Substitutions in a minibinder against cell division protein FtsZ

The target was cell division protein FtsZ from Bacteroidaceae, possibly a single domain of it.

Target sequence: MEDYGYLVNEHEIECFSHSSSTDELVIRVKEVLDKLGEDLLNSSIDFERFVMIIEYNSQNELMMNEMNPIHEFIVKFVKDKKMCWGLSQHDDIEGVKITLVASK

Starting binder sequence: SLSEEERLFYEVVDEVLEELGLSPEDVDLEELFEVSKKVIRKLRERGVKNPRVGVLSVEFAPEEGKLKNYVLVPPFDDPEEAIEKMKEYEKILQ

Co-folded model of the target and the binder:
Amino acid sequence: MEDYGYLVNEHEIECFSHSSSTDELVIRVKEVLDKLGEDLLNSSIDFERFVMIIEYNSQNELMMNEMNPIHEFIVKFVKDKKMCWGLSQHDDIEGVKITLVASK
Amino acid sequence: SLSEEERLFYEVVDEVLEELGLSPEDVDLEELFEVSKKVIRKLRERGVKNPRVGVLSVEFAPEEGKLKNYVLVPPFDDPEEAIEKMKEYEKILQ
């Protein structure tokens, strides 16, 4: 189902990943976050730790106003739990890719 | 021993925090995003091809809009490593 789900311990760590190549800023991020939110709602696991890795194309850099939907996602799903996030700039990808690693 | 990449990463982080006049202990998410973007830019200027930055936070106070007790870390190579580093950091703080 998910690209990373079977590379790690299935009962302790889940990996969800989605991409968007749309040209519209903010929308590209919201599309991905909506899918990640669905992944979390479909899981029966009450996760305690989250890693969000945001990969973006160097020609269309992630902008500050794109942080708003990311902040809203964190408030809704991560709340006051433990979180790590990272940014990665790539020359060879289209748009944006967000990977969410969740663990108990 | 520390790798050259790790040493470069921390040097760049120190430069960015000093330029922005930020305390590593008490920044909001927007400030942390600006720090992260500047770290990536400086790493690219130093010749790193796919520059990355990680932020490990042990406490997030969403009603206050602040991260507490965060560290900027070199990138993670895989999901299990990211989780294991989070667990290690938790032990150090507890």

All structures and outcomes described here were predicted by computation, and none was checked in the laboratory.

The first variant combined F33I, N50H, F60Q and P79L, and predicted affinity fell sharply against the starting design, which served as the reference. The binder's F33, on helix 2, had rested against target L62, M63, M64, M67 and L87. Isoleucine may have filled this hydrophobic patch less well, but the variant could not be placed reliably on the target, and no single substitution could be blamed.

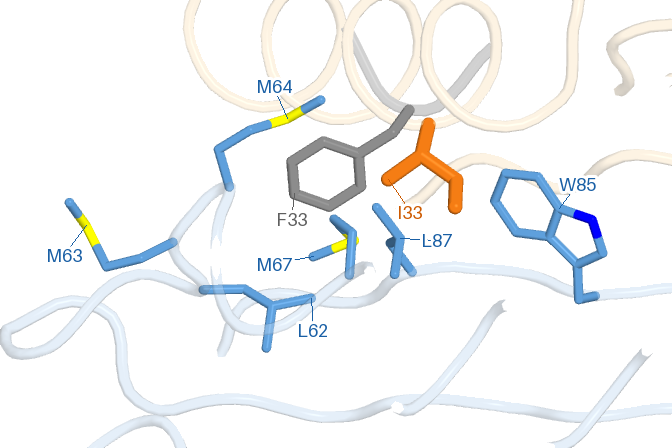
F33I, with the old side chain in gray, the new one in orange, and target residues including M64, M67 and L87 in blue. Here and below, any dashes link polar atoms that lie close in one sampled model; the discussion ignores those that don't recur across predictions.

With S36T, V55I and I83E, predicted binding was reduced. Binder positions 36 and 55 kept their contacts with target L87 and W85. On helix 3, I83 had lain against target I13, R49, V101 and S103, whereas glutamate reached only R49 and formed a salt bridge with it. The charge pair may not have repaid the lost nonpolar packing.

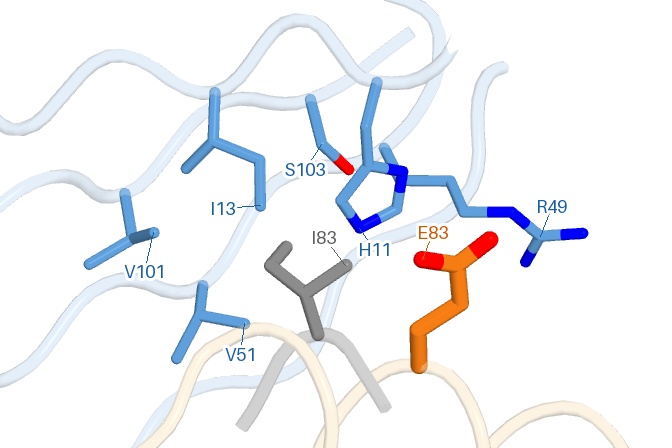
I83E beside target I13, R49, V101 and S103.

P62Y left predicted binding essentially unchanged. This loop proline had touched target K79 and D80, and tyrosine also reached V75, while binder P79 lost contact with target C15. The substitution was not kept.

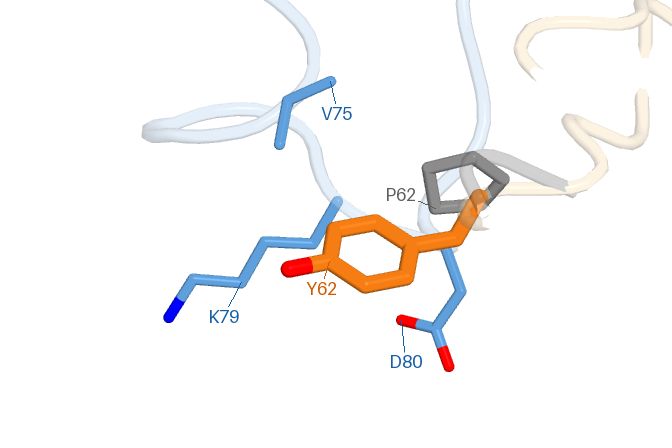
P62Y with target V75, K79 and D80.

A82L also made little difference to predicted affinity and was dropped. Both side chains met target V51 from helix 3. Nearby gains and losses may have cancelled out, as binder I83, for example, exchanged target I13 for V51.

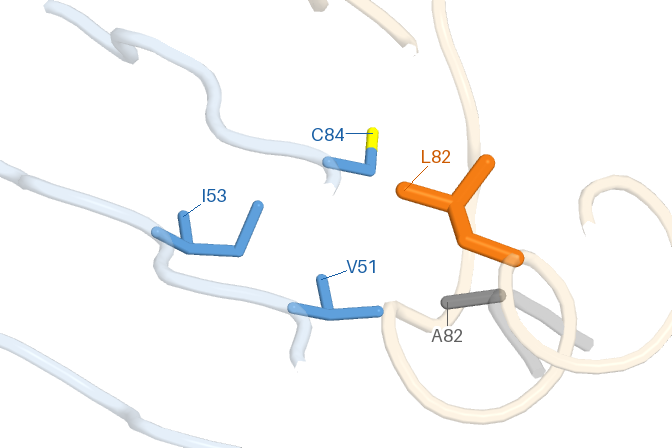
A82L near target V51, I53 and C84.

P75M was predicted to boost binding. The loop proline had made no lasting contact, but methionine reached I53 and G86 on the target's strands. Its long, flexible side chain probably covered nonpolar surface that proline could not. Binder E80 also gained contact with target I13, while binder I40 lost target Y56. This variant became the reference.

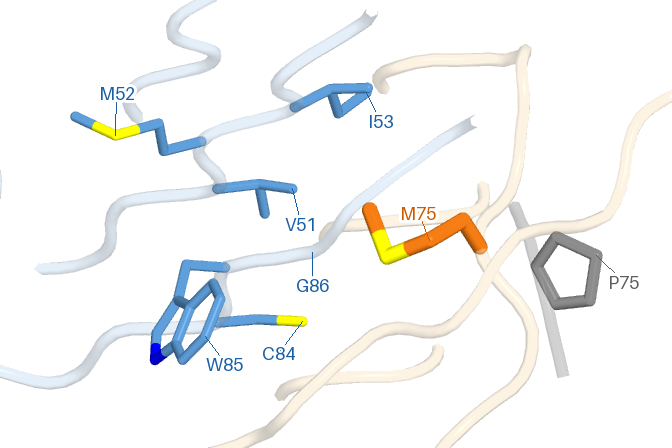
P75M with target I53, C84, W85 and G86.

After V58L, predicted affinity stayed about level, and valine was retained. On strand 1 of the binder, V58 had no stable partner and leucine only grazed target K82, so the extra carbon apparently had little to bury.

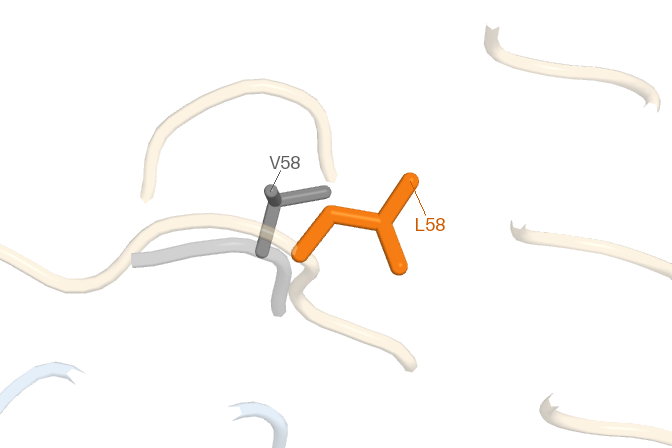
V58L, with no target residue close enough to be drawn.

The combination of P51V, V73Y, I83E and M86E was a much poorer predicted binder, and its position on the target was uncertain. In the reference, binder I83 had touched target I13, V101 and S103, and binder M86 had touched target R49, K82 and M83. Glutamates may have been too polar for this face of helix 3 despite the basic residues nearby, although the other substitutions could also have contributed.

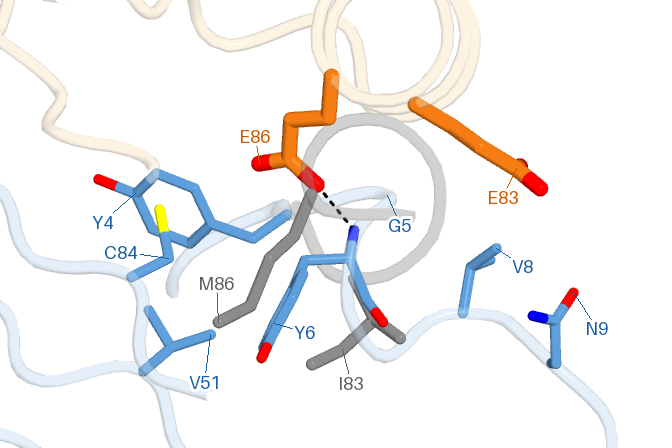
M86E and I83E with target residues including Y4, Y6, V8, V51 and C84.

Predicted affinity decreased with L56K. The strand 1 leucine had sat against target C84, while lysine only brushed M83 and C84. A new salt bridge between binder E90 and target K82 did not offset the change, suggesting that the surface around the cysteine favored a nonpolar neighbor.

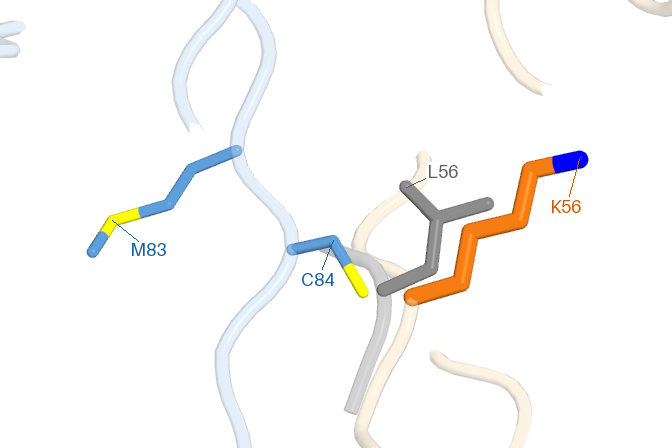
L56K beside target M83 and C84.

E30L, L32M, G54A and S57V together improved predicted binding. Binder S57 had been only loosely in touch with target M83 in the reference. Valine, which favors strands, formed a backbone hydrogen bond with it and packed against both M83 and W85, plausibly firming up the pairing of binder and target strands. Binder position 30 moved from target M64 to M67, M32 kept the contact with target W85, and A54 remained marginal. Binder F33 traded target L62 and M63 for I70 and W85, and binder R41 gained a salt bridge to target E61. The contributions could not be separated, and all four substitutions entered the new reference.

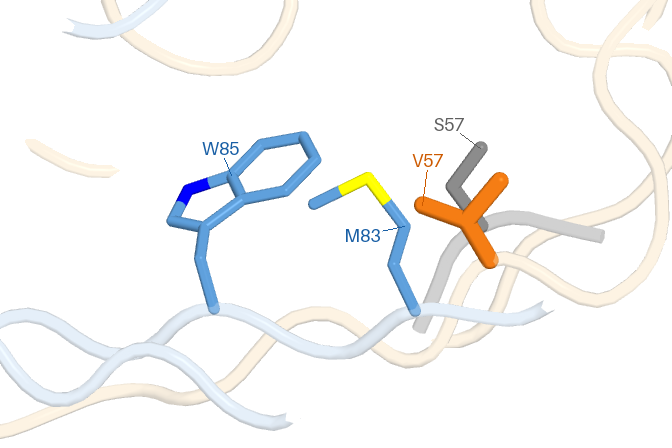
S57V with target M83 and W85.

L30Q, R44K, N50L and M86Y were predicted to diminish binding greatly. Binder R44 had made a hydrogen bond to target Q89 and a salt bridge to D91, but lysine, lacking arginine's broad guanidinium group, scarcely reached either. The new Y86 bonded to the backbone of target M83 but gave up R49. The binder also shifted, and its P51 lost a backbone hydrogen bond to target Q89, which suggested that this end of the strand pairing had loosened.

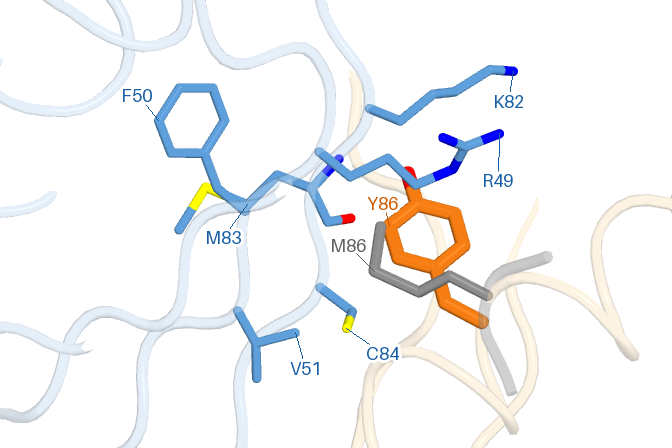
M86Y among target R49, K82, M83 and C84.

With V57R, V58W, F60Q and E90F, predicted affinity fell steeply. Binder R57 kept the backbone bond to target M83 but lost valine's packing against M83 and W85, and binder F90 could not preserve the salt bridge to target R49. These losses may have outweighed the new contacts of binder W58 with target I74 and M83.

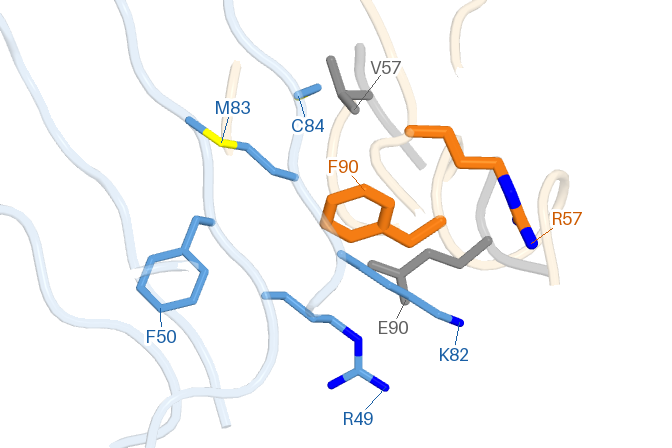
E90F and V57R near target R49, K82 and M83, with the old binder laid onto the new pose.

A variant carrying E34F, R52L and V55I was a far poorer predicted binder. The original residues had contacted target M64, S88 and W85, respectively. No dependable arrangement of the complex emerged, so contacts could not explain the loss.

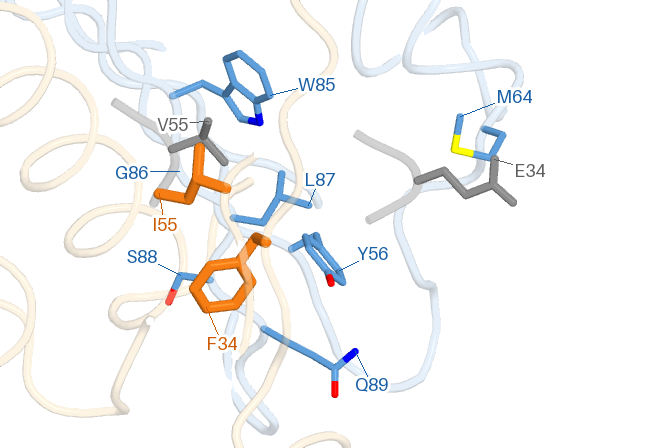
V55I and E34F laid onto the reference pose, near target M64, W85 and L87.

With L30V, A54V, K87G and E90D, predicted binding was strongly reduced. Binder V54 packed against target C84 and G86, but V30 no longer reached target M67. Target R49 lost both its contact with binder K87 and its salt bridge to binder E90, as the shorter aspartate paired with target K82 instead. Glycine may also have destabilized helix 3.

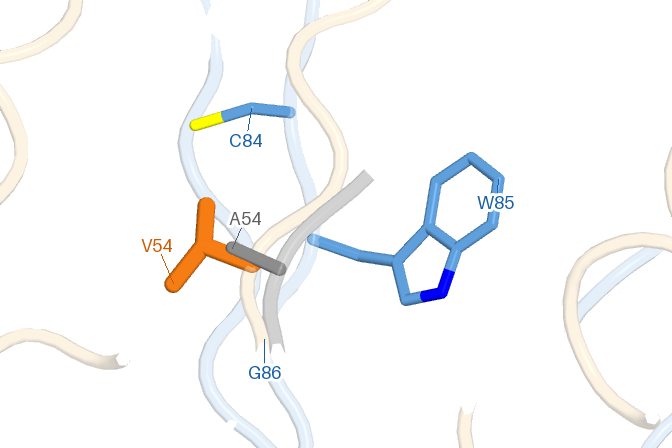
A54V beside target C84, W85 and G86.

P51V, R52Y, V55P and I83E were predicted to diminish binding severely, and the modelled complex was unreliable. Binder V55 had shared a backbone hydrogen bond with target W85. Proline has no amide hydrogen and fits poorly within a strand, so it may have broken this pairing, while I83E again put a charge against a largely nonpolar surface.

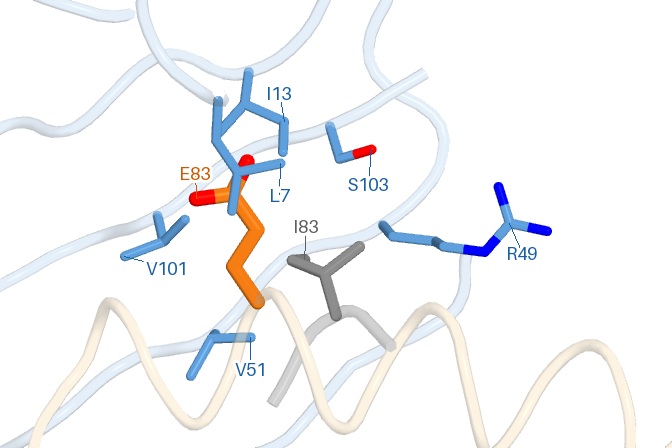
I83E laid onto the reference pose, near target R49, V51, V101 and S103.

F33D, N50D and E90Q caused a large decrease in predicted affinity, and the binder found no well-defined placement. Its F33 had nestled against target M67, I70 and W85, where a carboxylate would probably be costly to bury. E90Q also removed the charge that had paired with target R49.

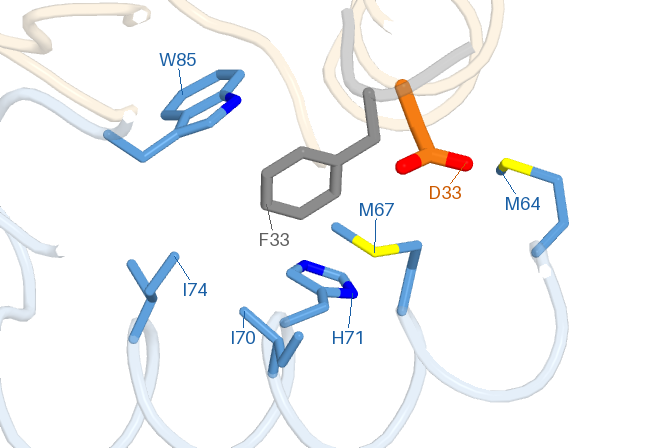
F33D laid onto the reference pose, near target M67, I70 and W85.

After A54I, E84I and K87Q, predicted binding was greatly reduced. Binder I54 only skimmed the target's strands, I84 had no regular partner, and Q87 still met target R49, so the substituted residues' own contacts explained little. Binder R44, M75 and M86 lost interactions with target Q89, L87 and R49, respectively, perhaps because a branched side chain at position 54 disturbed the fit.

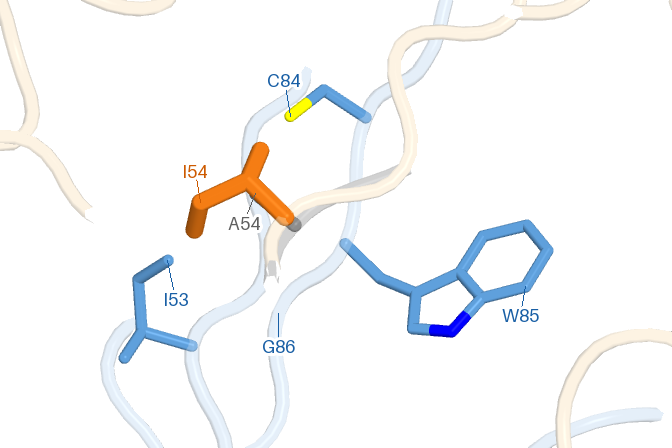
A54I near target I53, C84, W85 and G86.

With K37L, I40V and L56F, predicted affinity rose. On helix 2, binder K37 had touched target M64 and hydrogen bonded to the backbone of L62. Leucine gave up that bond but settled among target L62, M64, M67 and L87, a hydrophobic cluster that probably suited it better. The smaller V40 kept target Q89 and released L87, while binder F56 stayed against target C84. Binder F33 exchanged target I70 for H71 and I74. None of the three substitutions was tested alone, and all were carried into the new reference.

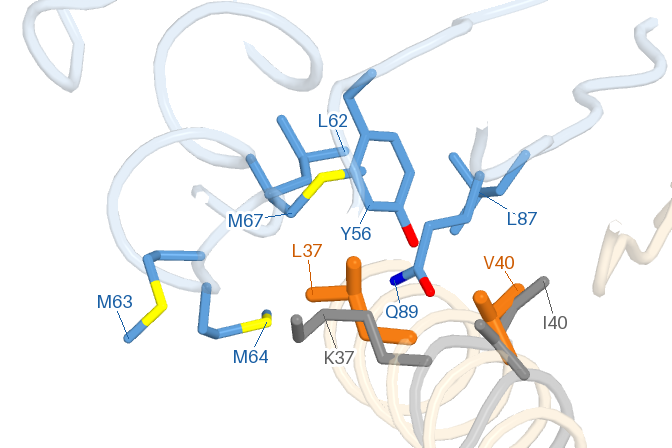
K37L and I40V with target L62, M64, M67, L87 and Q89.

R44N, V57W, E84S and E90Y gave a much poorer predicted binder. Binder R44 had hydrogen bonded to target S58 and Q89 and formed a salt bridge with D91, whereas the short asparagine hardly reached Q89. Binder Y90 lost the salt bridge to target R49. Added packing of binder W57 against target M83 apparently could not make up for these polar losses, and position 84 remained out of contact.

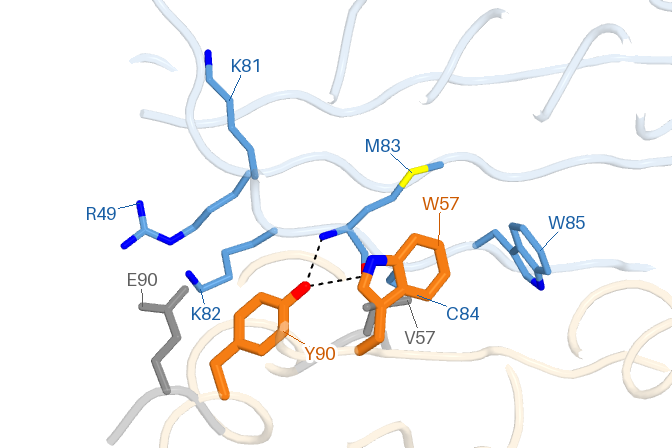
V57W and E90Y near target R49, K82, M83 and W85.

The best design overall carried E30L, L32M, K37L, I40V, G54A, L56F, S57V and P75M. It was a far better predicted binder than the starting design, and its interface was modelled with confidence.

Final binder sequence: SLSEEERLFYEVVDEVLEELGLSPEDVDLLEMFEVSLKVVRKLRERGVKNPRVAVFVVEFAPEEGKLKNYVLVPMFDDPEEAIEKMKEYEKILQ

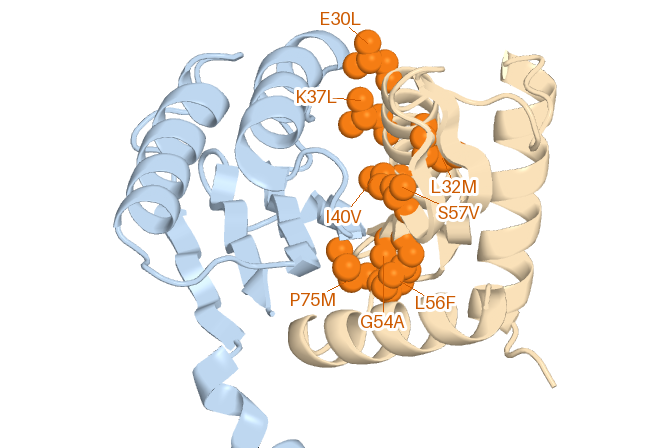
The final complex, with the target in pale blue, the binder in pale orange, and side chains that differ from the start as orange spheres.

The predictions favored a binder whose backbone at positions 51, 53, 55 and 57 paired with target Q89, L87, W85 and M83, with nonpolar side chains around that pairing. These included valine at 55 and 57, leucine or phenylalanine at 56, and methionine at 75, the only gain traced to a single substitution. Binder F33 and L37 covered the hydrophobic patch around target M67, while binder I83 and M86 lay against the target's strands. At the edges, the predictions favored long charged side chains, with binder R44 facing target Q89 and D91 and binder E90 facing target R49. They disfavored lysine at 56 and, on the weaker evidence of combined substitutions, charges at 33, 57, 83 or 86, branched residues at 54, proline or isoleucine at 55, and every replacement tried for R44 or E90.